# An antibody Fv against human pyrin domain-containing protein 1

The starting design is an antibody Fv that sits across a loop and an adjoining helical surface of human pyrin domain-containing protein 1. Its light chain (VL) runs along the loop, while CDR-H3 of its heavy chain (VH) reaches onto the helices. All structures and binding effects described here are computed, and none has been measured.

Target sequence: MGTKREAILKVLENLTPEELKKFKMKLGTVPLREGFERIPRGALGQLDIVDLTDKLVASYYEDYAAELVVAVLRDMRMLEEAARLQRAA

Starting design: VH: EVQLVQSGAEVKKPGSSVKVSCKASGGIFKNYVYSWVRQAPGQGLEWMGGIILLFGKANYAQKFQGRVTITADESTSTAYMELSSLRSEDTAVYYCAREPVVSFLVDTYDHSWGQGTLVTVSS VL: NFMLTQPHSVSESPGKTVTISCTRSSGSIGDYYVYWYQQRPGSAPTTVIYRNTERSSGVPDRFSGSIDSSSNSASLTISGLKTEDEADYYCQSVGSSKSGSVFGGGTKLTVL

Predicted structure:
Amino acid sequence: MGTKREAILKVLENLTPEELKKFKMKLGTVPLREGFERIPRGALGQLDIVDLTDKLVASYYEDYAAELVVAVLRDMRMLEEAARLQRAA
Amino acid sequence: EVQLVQSGAEVKKPGSSVKVSCKASGGIFKNYVYSWVRQAPGQGLEWMGGIILLFGKANYAQKFQGRVTITADESTSTAYMELSSLRSEDTAVYYCAREPVVSFLVDTYDHSWGQGTLVTVSS
Amino acid sequence: NFMLTQPHSVSESPGKTVTISCTRSSGSIGDYYVYWYQQRPGSAPTTVIYRNTERSSGVPDRFSGSIDSSSNSASLTISGLKTEDEADYYCQSVGSSKSGSVFGGGTKLTVL
């Protein structure tokens, strides 16, 4: 039940503070699939890594949360990290 | 190859209901989003609603809220759209369409359409 | 609730390039995925572009999709036009459970 959650957490933990800031920014603008709501920008800025991971899974479910994280990482040109998460998911 | 096969054409009277089926083959049925779209003669495409079985959610265009019900039966790999209180303006071709909920739940990503079902509402 | 505006028709000669626009009336075009569909007369639609920029299987690479946040629009670009490209083209922007999904009015492409 938490394998994808753990993979998301691990990738986010390995981001530098600058990368995490950029990740939160791009997560605020990443295109969403039908039927989901965007996490408000104010709610993202206050979250540490664990809380951010839990918010993503609660908002988007494990499978889709993982896909969103992969999409954001690719947009950030962090292709190896994106591929690693996609393989773990 | 993914295929969506819809039920046959129907002629209905005003005030009645119609239920159109969409049988899916290929892939794991619940790993897809199933959407319903209609097209009146000479008109464009109009979204009616959809269902995401994996998340247990169905949603509907506000125009059809209260008249449309979208359901699915995993045991037969079939999605359904039922439209009630039919009027002549509901004469259209009704399409189902599907795409994967997430890319890594399927071997090959595709977004595909059924052949369409003509529903004619006339007295 | 929002609208997507497409030109009613476009025409261009074989071998040339055409761009079909899809402008969103309110909210950001970038918030949700945009799809492009091709429909030939008497046929069901087929998906050309999904999730903003991805080509469906079997769609030639001369078809491309793009998003322009500054004009709040999406575009379908078809290069190297062929007579077989003559069809109606629809954009769609999906939405939240509250806002629903919307199709553009469609664009008739004529290849002369």
């Amino acid at each position: 039940m938490g394998t994808k959650r753990e993979a998301i957490l691990k990738v986010l933990e390995n981001l530098t503070p600058e990368e995490l800031k950029k990740f939160k920014m791009k997560l605020g603008t990443v295109p969403l699939r039908e039927g989901f709501e965007r996490i408000p920008r104010g709610a993202l800025g206050q979250l540490d890594i664990v809380d951010l991971t839990d918010k993503l899974v609660a908002s988007y479910y494990e499978d889709y949360a993982a896909e969103l994280v992969v999409a954001v990482l690719r947009d950030m040109r962090m292709l190896e990290e994106a591929a690693r998460l996609q393989r773990a998911a | 190859e993914v295929q969506l096969v819809q039920s046959g054409a129907e002629v209905k009277k005003p005030g009645s209901s119609v239920k159109v089926s969409c049988k899916a083959s290929g892939g794991i049925f619940k790993n897809y989003v199933y959407s319903w779209v209609r097209q009146a003669p000479g008109q464009g495409l109009e979204w009616m609603g959809g269902i995401i079985l994996l998340f247990g959610k169905a949603n509907y265009a506000q125009k059809f809220q209260g008249r449309v019900t979208i359901t699915a039966d995993e045991s037969t790999s079939t999605a359904y759209m039922e439209l009630s209180s039919l009027r002549s303006e509901d004469t259209a071709v009704y399409y189902c369409a599907r795409e994967p909920v997430v890319s890594f739940l399927v071997d090959t990503y595709d977004h595909s359409w059924g052949q369409g079902t003509l529903v004619t509402v006339s007295s | 609730n929002f609208m997507l505006t497409q030109p009613h028709s476009v025409s261009e000669s074989p071998g040339k390039t055409v761009t079909i626009s899809c402008t969103r009336s309110s909210g950001s075009i970038g918030d949700y995925y945009v799809y492009w569909y091709q429909q030939r007369p008497g046929s069901a639609p087929t998906t050309v572009i999904y999730r903003n920029t991805e080509r469906s299987s079997g769609v030639p690479d001369r078809f491309s999709g793009s998003i322009d946040s500054s004009s709040n629009s999406a575009s379908l670009t078809i290069s190297g036009l062929k007579t077989e490209d003559e069809a109606d083209y629809y954009c769609q922007s999906v939405g939240s459970s509250k806002s629903g999904s919307v199709f553009g009015g469609g664009t008739k492409l004529t290849v002369l």

Numbering is sequential along each chain and follows no antibody scheme. Binder residues carry the label VH or VL, and unlabelled residues belong to the target.

VL D31, VL Y32 and VL Y33 line the target loop between P31 and R38. Within that loop, R33 forms a salt bridge with VH E99 and hydrogen bonds with the CDR-H3 backbone. VH V102, VH S103 and VH F104 gather around E67 on a helix. Each candidate is compared with its parent, the best design so far.

## CDR-H3 and the loops near target P31 to R33

What happens with VH E99->Q and VL G30->M?

Result: The pair is predicted to be neutral, and the parent stays. Glutamine gives up the salt bridge to R33, while methionine, like the glycine before it, only grazes T29 and P31. Either the salt bridge matters little, or new contacts with G35 from VH K57 and VL S97 make up for it.

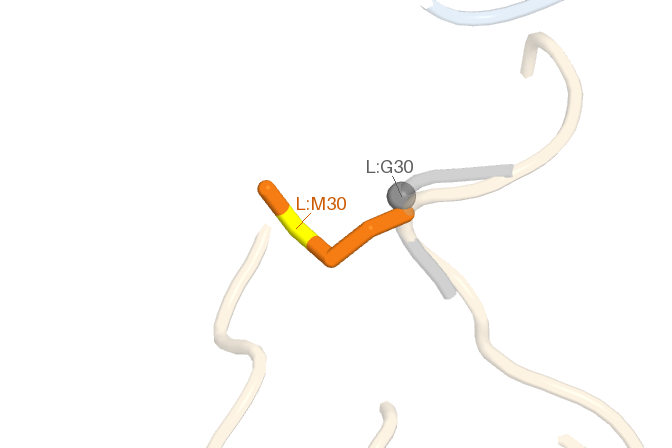
VL G30->M is shown with no target residue near enough to draw; close-ups use gray for the old side chain, orange for the new and blue for the target. These views use one predicted model apiece and draw its polar contacts as dashes; the text counts only contacts that most of the models share.

How does a candidate with VH V102->K and VL D31->A fare?

Result: The modelled interaction gets much weaker. In the parent, the valine rests against D63, Y64 and E67, and the aspartate pairs with R38. The candidate cannot be placed reliably, so its contacts are unknown. Lysine may be too long for the valine's place despite the acidic neighbours, but either swap could be responsible.

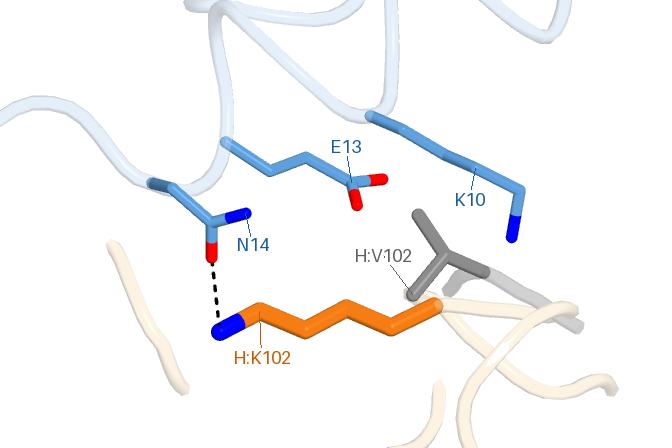
VH V102->K is shown with target K10, E13 and N14, with the parent overlaid on the candidate's pose.

What follows from VL Y33->E with VL N52->V?

Result: These swaps are predicted to be strongly deleterious. The tyrosine lies against P31, L32 and R33, whereas the asparagine only skims P31. No dependable pose emerges for the candidate. Trading a broad ring for a charged side chain is the likelier cause, though the pair does not isolate it.

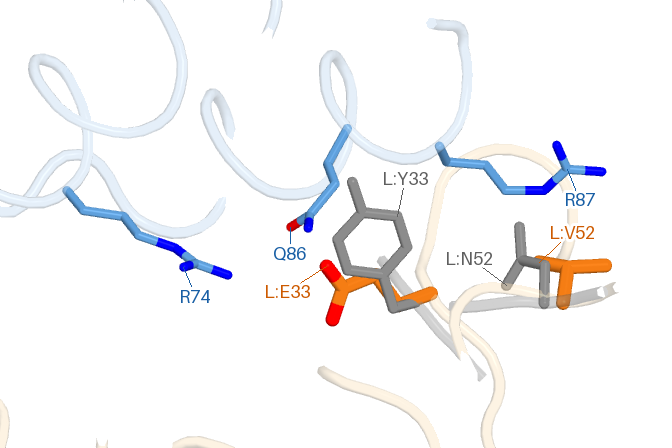
VL Y33->E and VL N52->V appear with target R74, Q86 and R87, with the parent overlaid on the candidate's pose.

What do VH V33->A and VL D31->Y do together?

Result: The modelled interaction gets stronger, and this candidate becomes the parent. Tyrosine loses the aspartate's salt bridge but packs against T29 and R38, keeping the backbone hydrogen bonds to L32 and R38. The alanine, like the valine, hardly reaches R33. Elsewhere, VH F55 meets Y64, VH K57 engages G35 and F36, and VH E99 loses its salt bridge. Added packing plausibly outweighs the lost charge pairs, although neither swap can be credited alone.

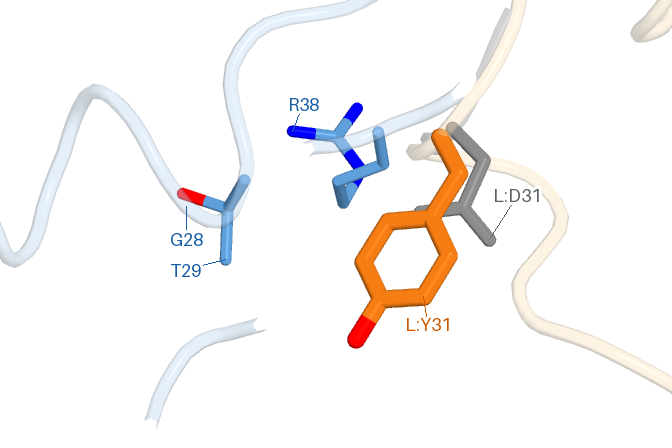
VL D31->Y is shown beside target G28, T29 and R38.

What is the effect of VH S103->E plus VL Y33->W?

Result: Predicted binding weakens, so the parent is kept. The serine's side chain hydrogen-bonds to E67. Glutamate keeps only the backbone bond and sets one negative charge beside another. Tryptophan still covers P31 and R33 but no longer packs against L32. Both charge repulsion and the altered ring fit may contribute.

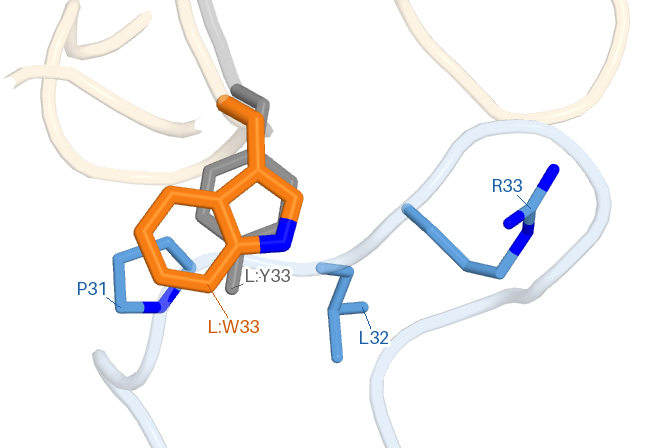
VL Y33->W is shown with target P31, L32 and R33.

What does VL N52->I do on its own?

Result: The modelled interaction is essentially unchanged, and the swap is not kept. Isoleucine turns a glancing contact with P31 into packing, and the VH E99 salt bridge returns, but VH K57 lets go of G35 and F36. A hydrophobic side chain seems tolerated beside this proline without offering a net gain.

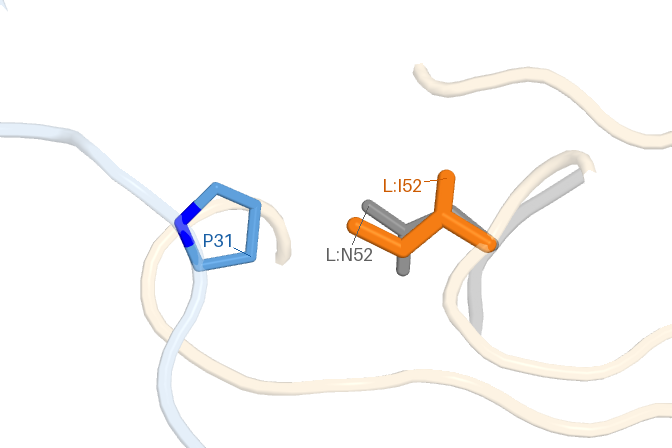
VL N52->I is shown next to target P31.

## Along target R33 to E37

How do VH I52->H and VL S96->F affect the interface?

Result: Together they are predicted to be strongly deleterious. Both original residues touch the loop only lightly. Histidine does likewise, and phenylalanine finds no stable contact. VH F55 loses Y64 and VH K57 loses G35 and F36, but other contacts form, so these shifts do not readily explain so large a drop.

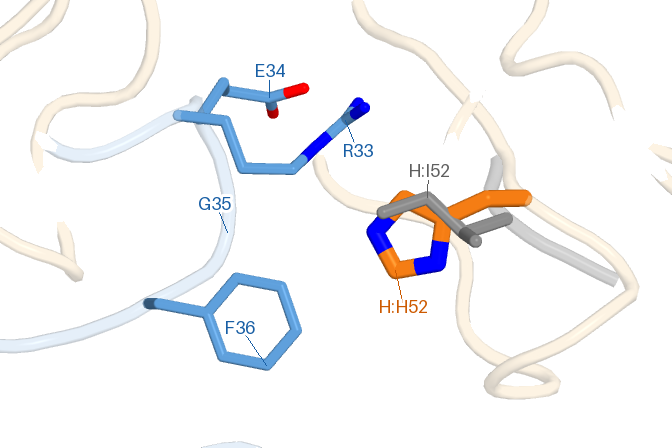
VH I52->H is shown with target R33, E34, G35 and F36.

What comes of VL G95->P with VL S97->I?

Result: The modelled interaction weakens sharply. The glycine's backbone hydrogen-bonds to that of G35, and this bond disappears with proline, which has no amide hydrogen and restricts the backbone's shape. Isoleucine adds packing against G35 and F36, where serine made little contact. The lost backbone pairing is a plausible cause, though neither swap is tried separately.

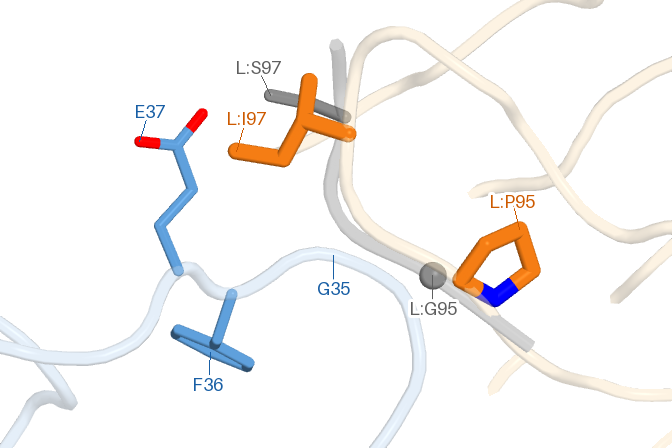
VL S97->I and VL G95->P are shown with target G35, F36 and E37.

What about VH A33->Q alongside VL Y32->I?

Result: Predicted binding is far weaker. The parent's tyrosine leans on L32 and hydrogen-bonds to the F36 backbone, while the alanine scarcely meets R33. The candidate's placement is uncertain. Isoleucine lacks the tyrosine's reach and hydroxyl, and glutamine might crowd the space near R33.

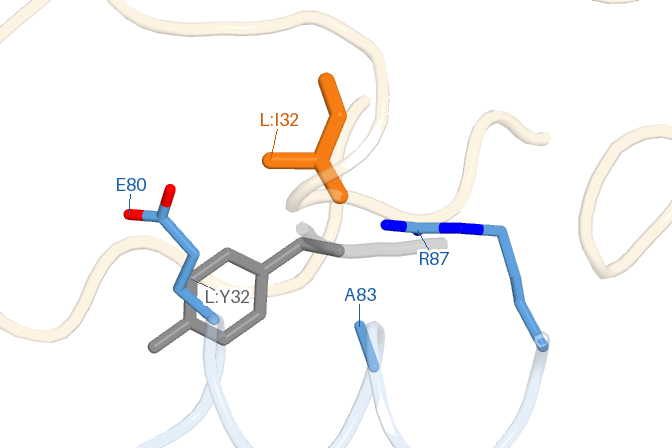
VL Y32->I appears with target E80, A83 and R87, with the parent overlaid on the candidate's pose.

How does the single swap VH N59->H fare?

Result: It is predicted to be beneficial and gives the new parent. Asparagine only brushes G35, whereas histidine packs against E34 and hydrogen-bonds to it. A polar ring that can donate a hydrogen bond suits a glutamate, which probably explains the gain. VL K98 also reaches E37 and the VH P100 backbone bonds to R33, while VH K57 releases G35 and F36.

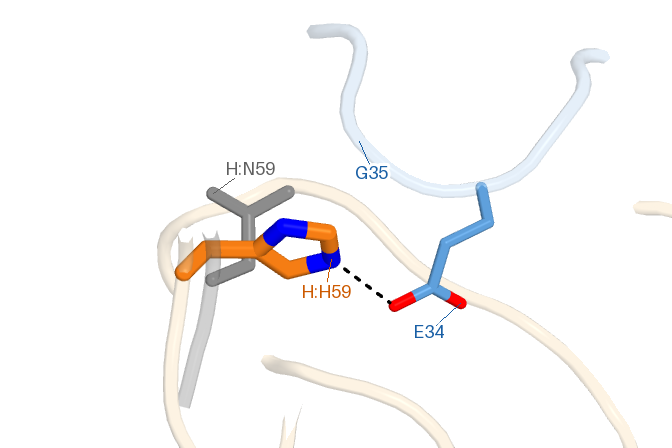
VH N59->H is shown with target E34 and G35.

## VL position 33 and the surrounding loops

What happens when VL Y33->W is paired with VL N52->I?

Result: The modelled interaction gets weaker. Tryptophan keeps the tyrosine's contacts and adds a hydrogen bond to the P31 backbone, and isoleucine settles against P31, so the local contacts do not explain the decline. Farther off, contacts with R33 and E34 are lost. Because the isoleucine was neutral in an earlier parent, suspicion falls on the bulkier ring.

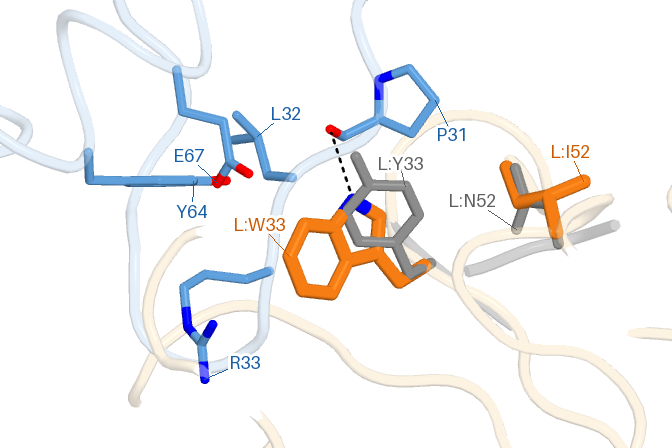
VL Y33->W and VL N52->I are shown with target P31, L32, R33, Y64 and E67.

What does VL Y33->I do in company with VL S97->Q?

Result: This combination is predicted to be strongly deleterious. Isoleucine touches the same three residues as tyrosine and keeps the backbone bond to L32, while glutamine gains packing against E37. However, VH W47 loses its contact with E34, VH F55 with Y64, and VH P100 with R33. The flat ring may help seat the whole Fv, though glutamine could share the blame.

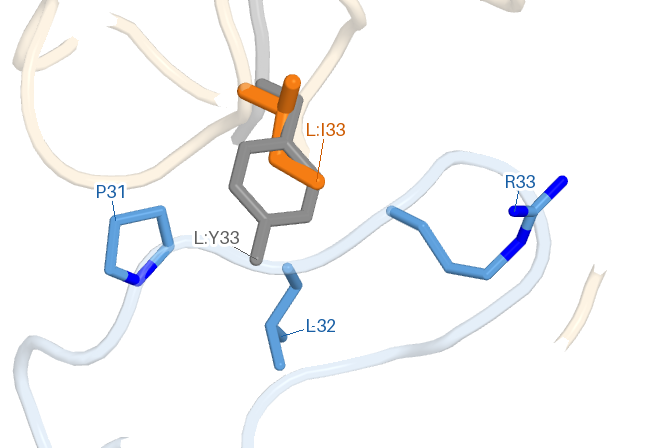
VL Y33->I is shown against target P31, L32 and R33.

Where do VH F104->N and VL Y33->V lead?

Result: Computed binding falls steeply, and the parent stays. The phenylalanine spans A66, E67, Q86 and A89, and the tyrosine covers P31 to R33. With both rings gone, there is no trustworthy pose. The smaller side chains probably leave both surfaces poorly covered, but their separate costs are unknown.

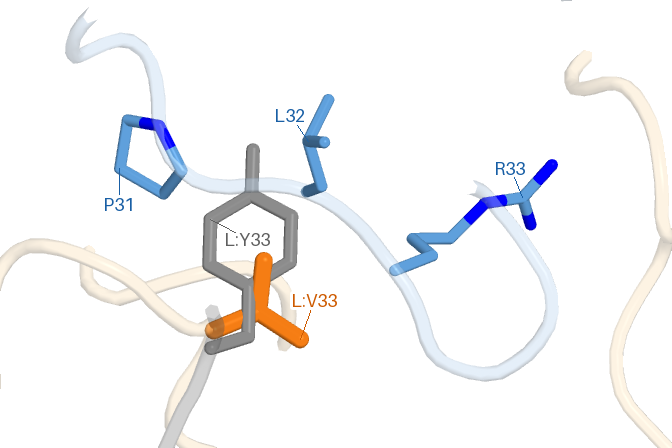
VL Y33->V is shown with target P31, L32 and R33.

## Around target E34

What is the effect of VH H59->N together with VL V94->G?

Result: The modelled interaction gets stronger, and both swaps are kept. The restored asparagine lacks histidine's packing but now hydrogen-bonds to E34. Glycine gives up the valine's packing against R33 and E34. VH K57 regains G35 and F36 and VL Y32 meets R33, while some contacts with E37 go. This candidate differs only by VL V94->G from the parent that preceded VH N59->H, which points to glycine as the useful change. It may give the target loop room to settle.

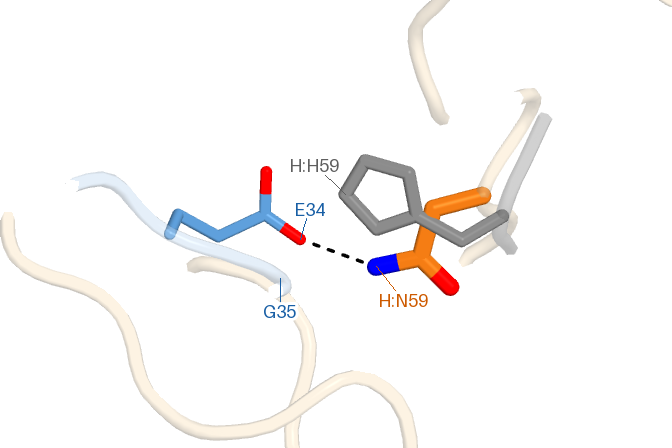
VH H59->N is shown beside target E34 and G35.

## The whole interface

This last candidate is the best overall, and it is predicted to bind far more strongly than the starting design, with a confidently modelled interface. Its net swaps are VH V33->A, VL D31->Y and VL V94->G.

Final design: VH: EVQLVQSGAEVKKPGSSVKVSCKASGGIFKNYAYSWVRQAPGQGLEWMGGIILLFGKANYAQKFQGRVTITADESTSTAYMELSSLRSEDTAVYYCAREPVVSFLVDTYDHSWGQGTLVTVSS VL: NFMLTQPHSVSESPGKTVTISCTRSSGSIGYYYVYWYQQRPGSAPTTVIYRNTERSSGVPDRFSGSIDSSSNSASLTISGLKTEDEADYYCQSGGSSKSGSVFGGGTKLTVL

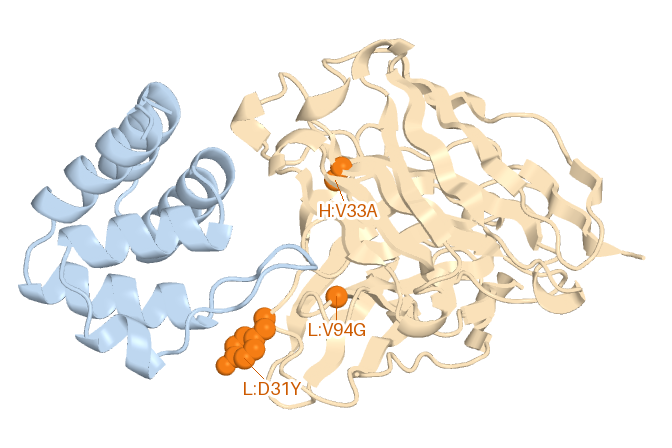
The final complex is shown with the target in pale blue, the binder in pale orange and the side chains that differ from the start as orange spheres.

Along the target loop, the predictions favor aromatic packing combined with backbone hydrogen bonds. VL Y31, VL Y32 and VL Y33 supply both, and VL G95 pairs with the G35 backbone. Near E34, they favor glycine at VL 94 and a hydrogen-bond donor at VH 59. On the helical surface, the best design keeps compact, hydrophobic VH V102, the small hydroxyl side chain of VH S103 beside E67, and the rings of VH F55 and VH F104. The salt bridges to R33 and R38 appear dispensable.

The predictions most consistently disfavor replacing VL Y33, since every candidate that does so fares worse, though always with a second swap present. With the same caveat, they argue against charge at VH 102 or VH 103, proline at VL 95, rings at VH 52 and VL 96, and removing the rings of VL Y32 or VH F104.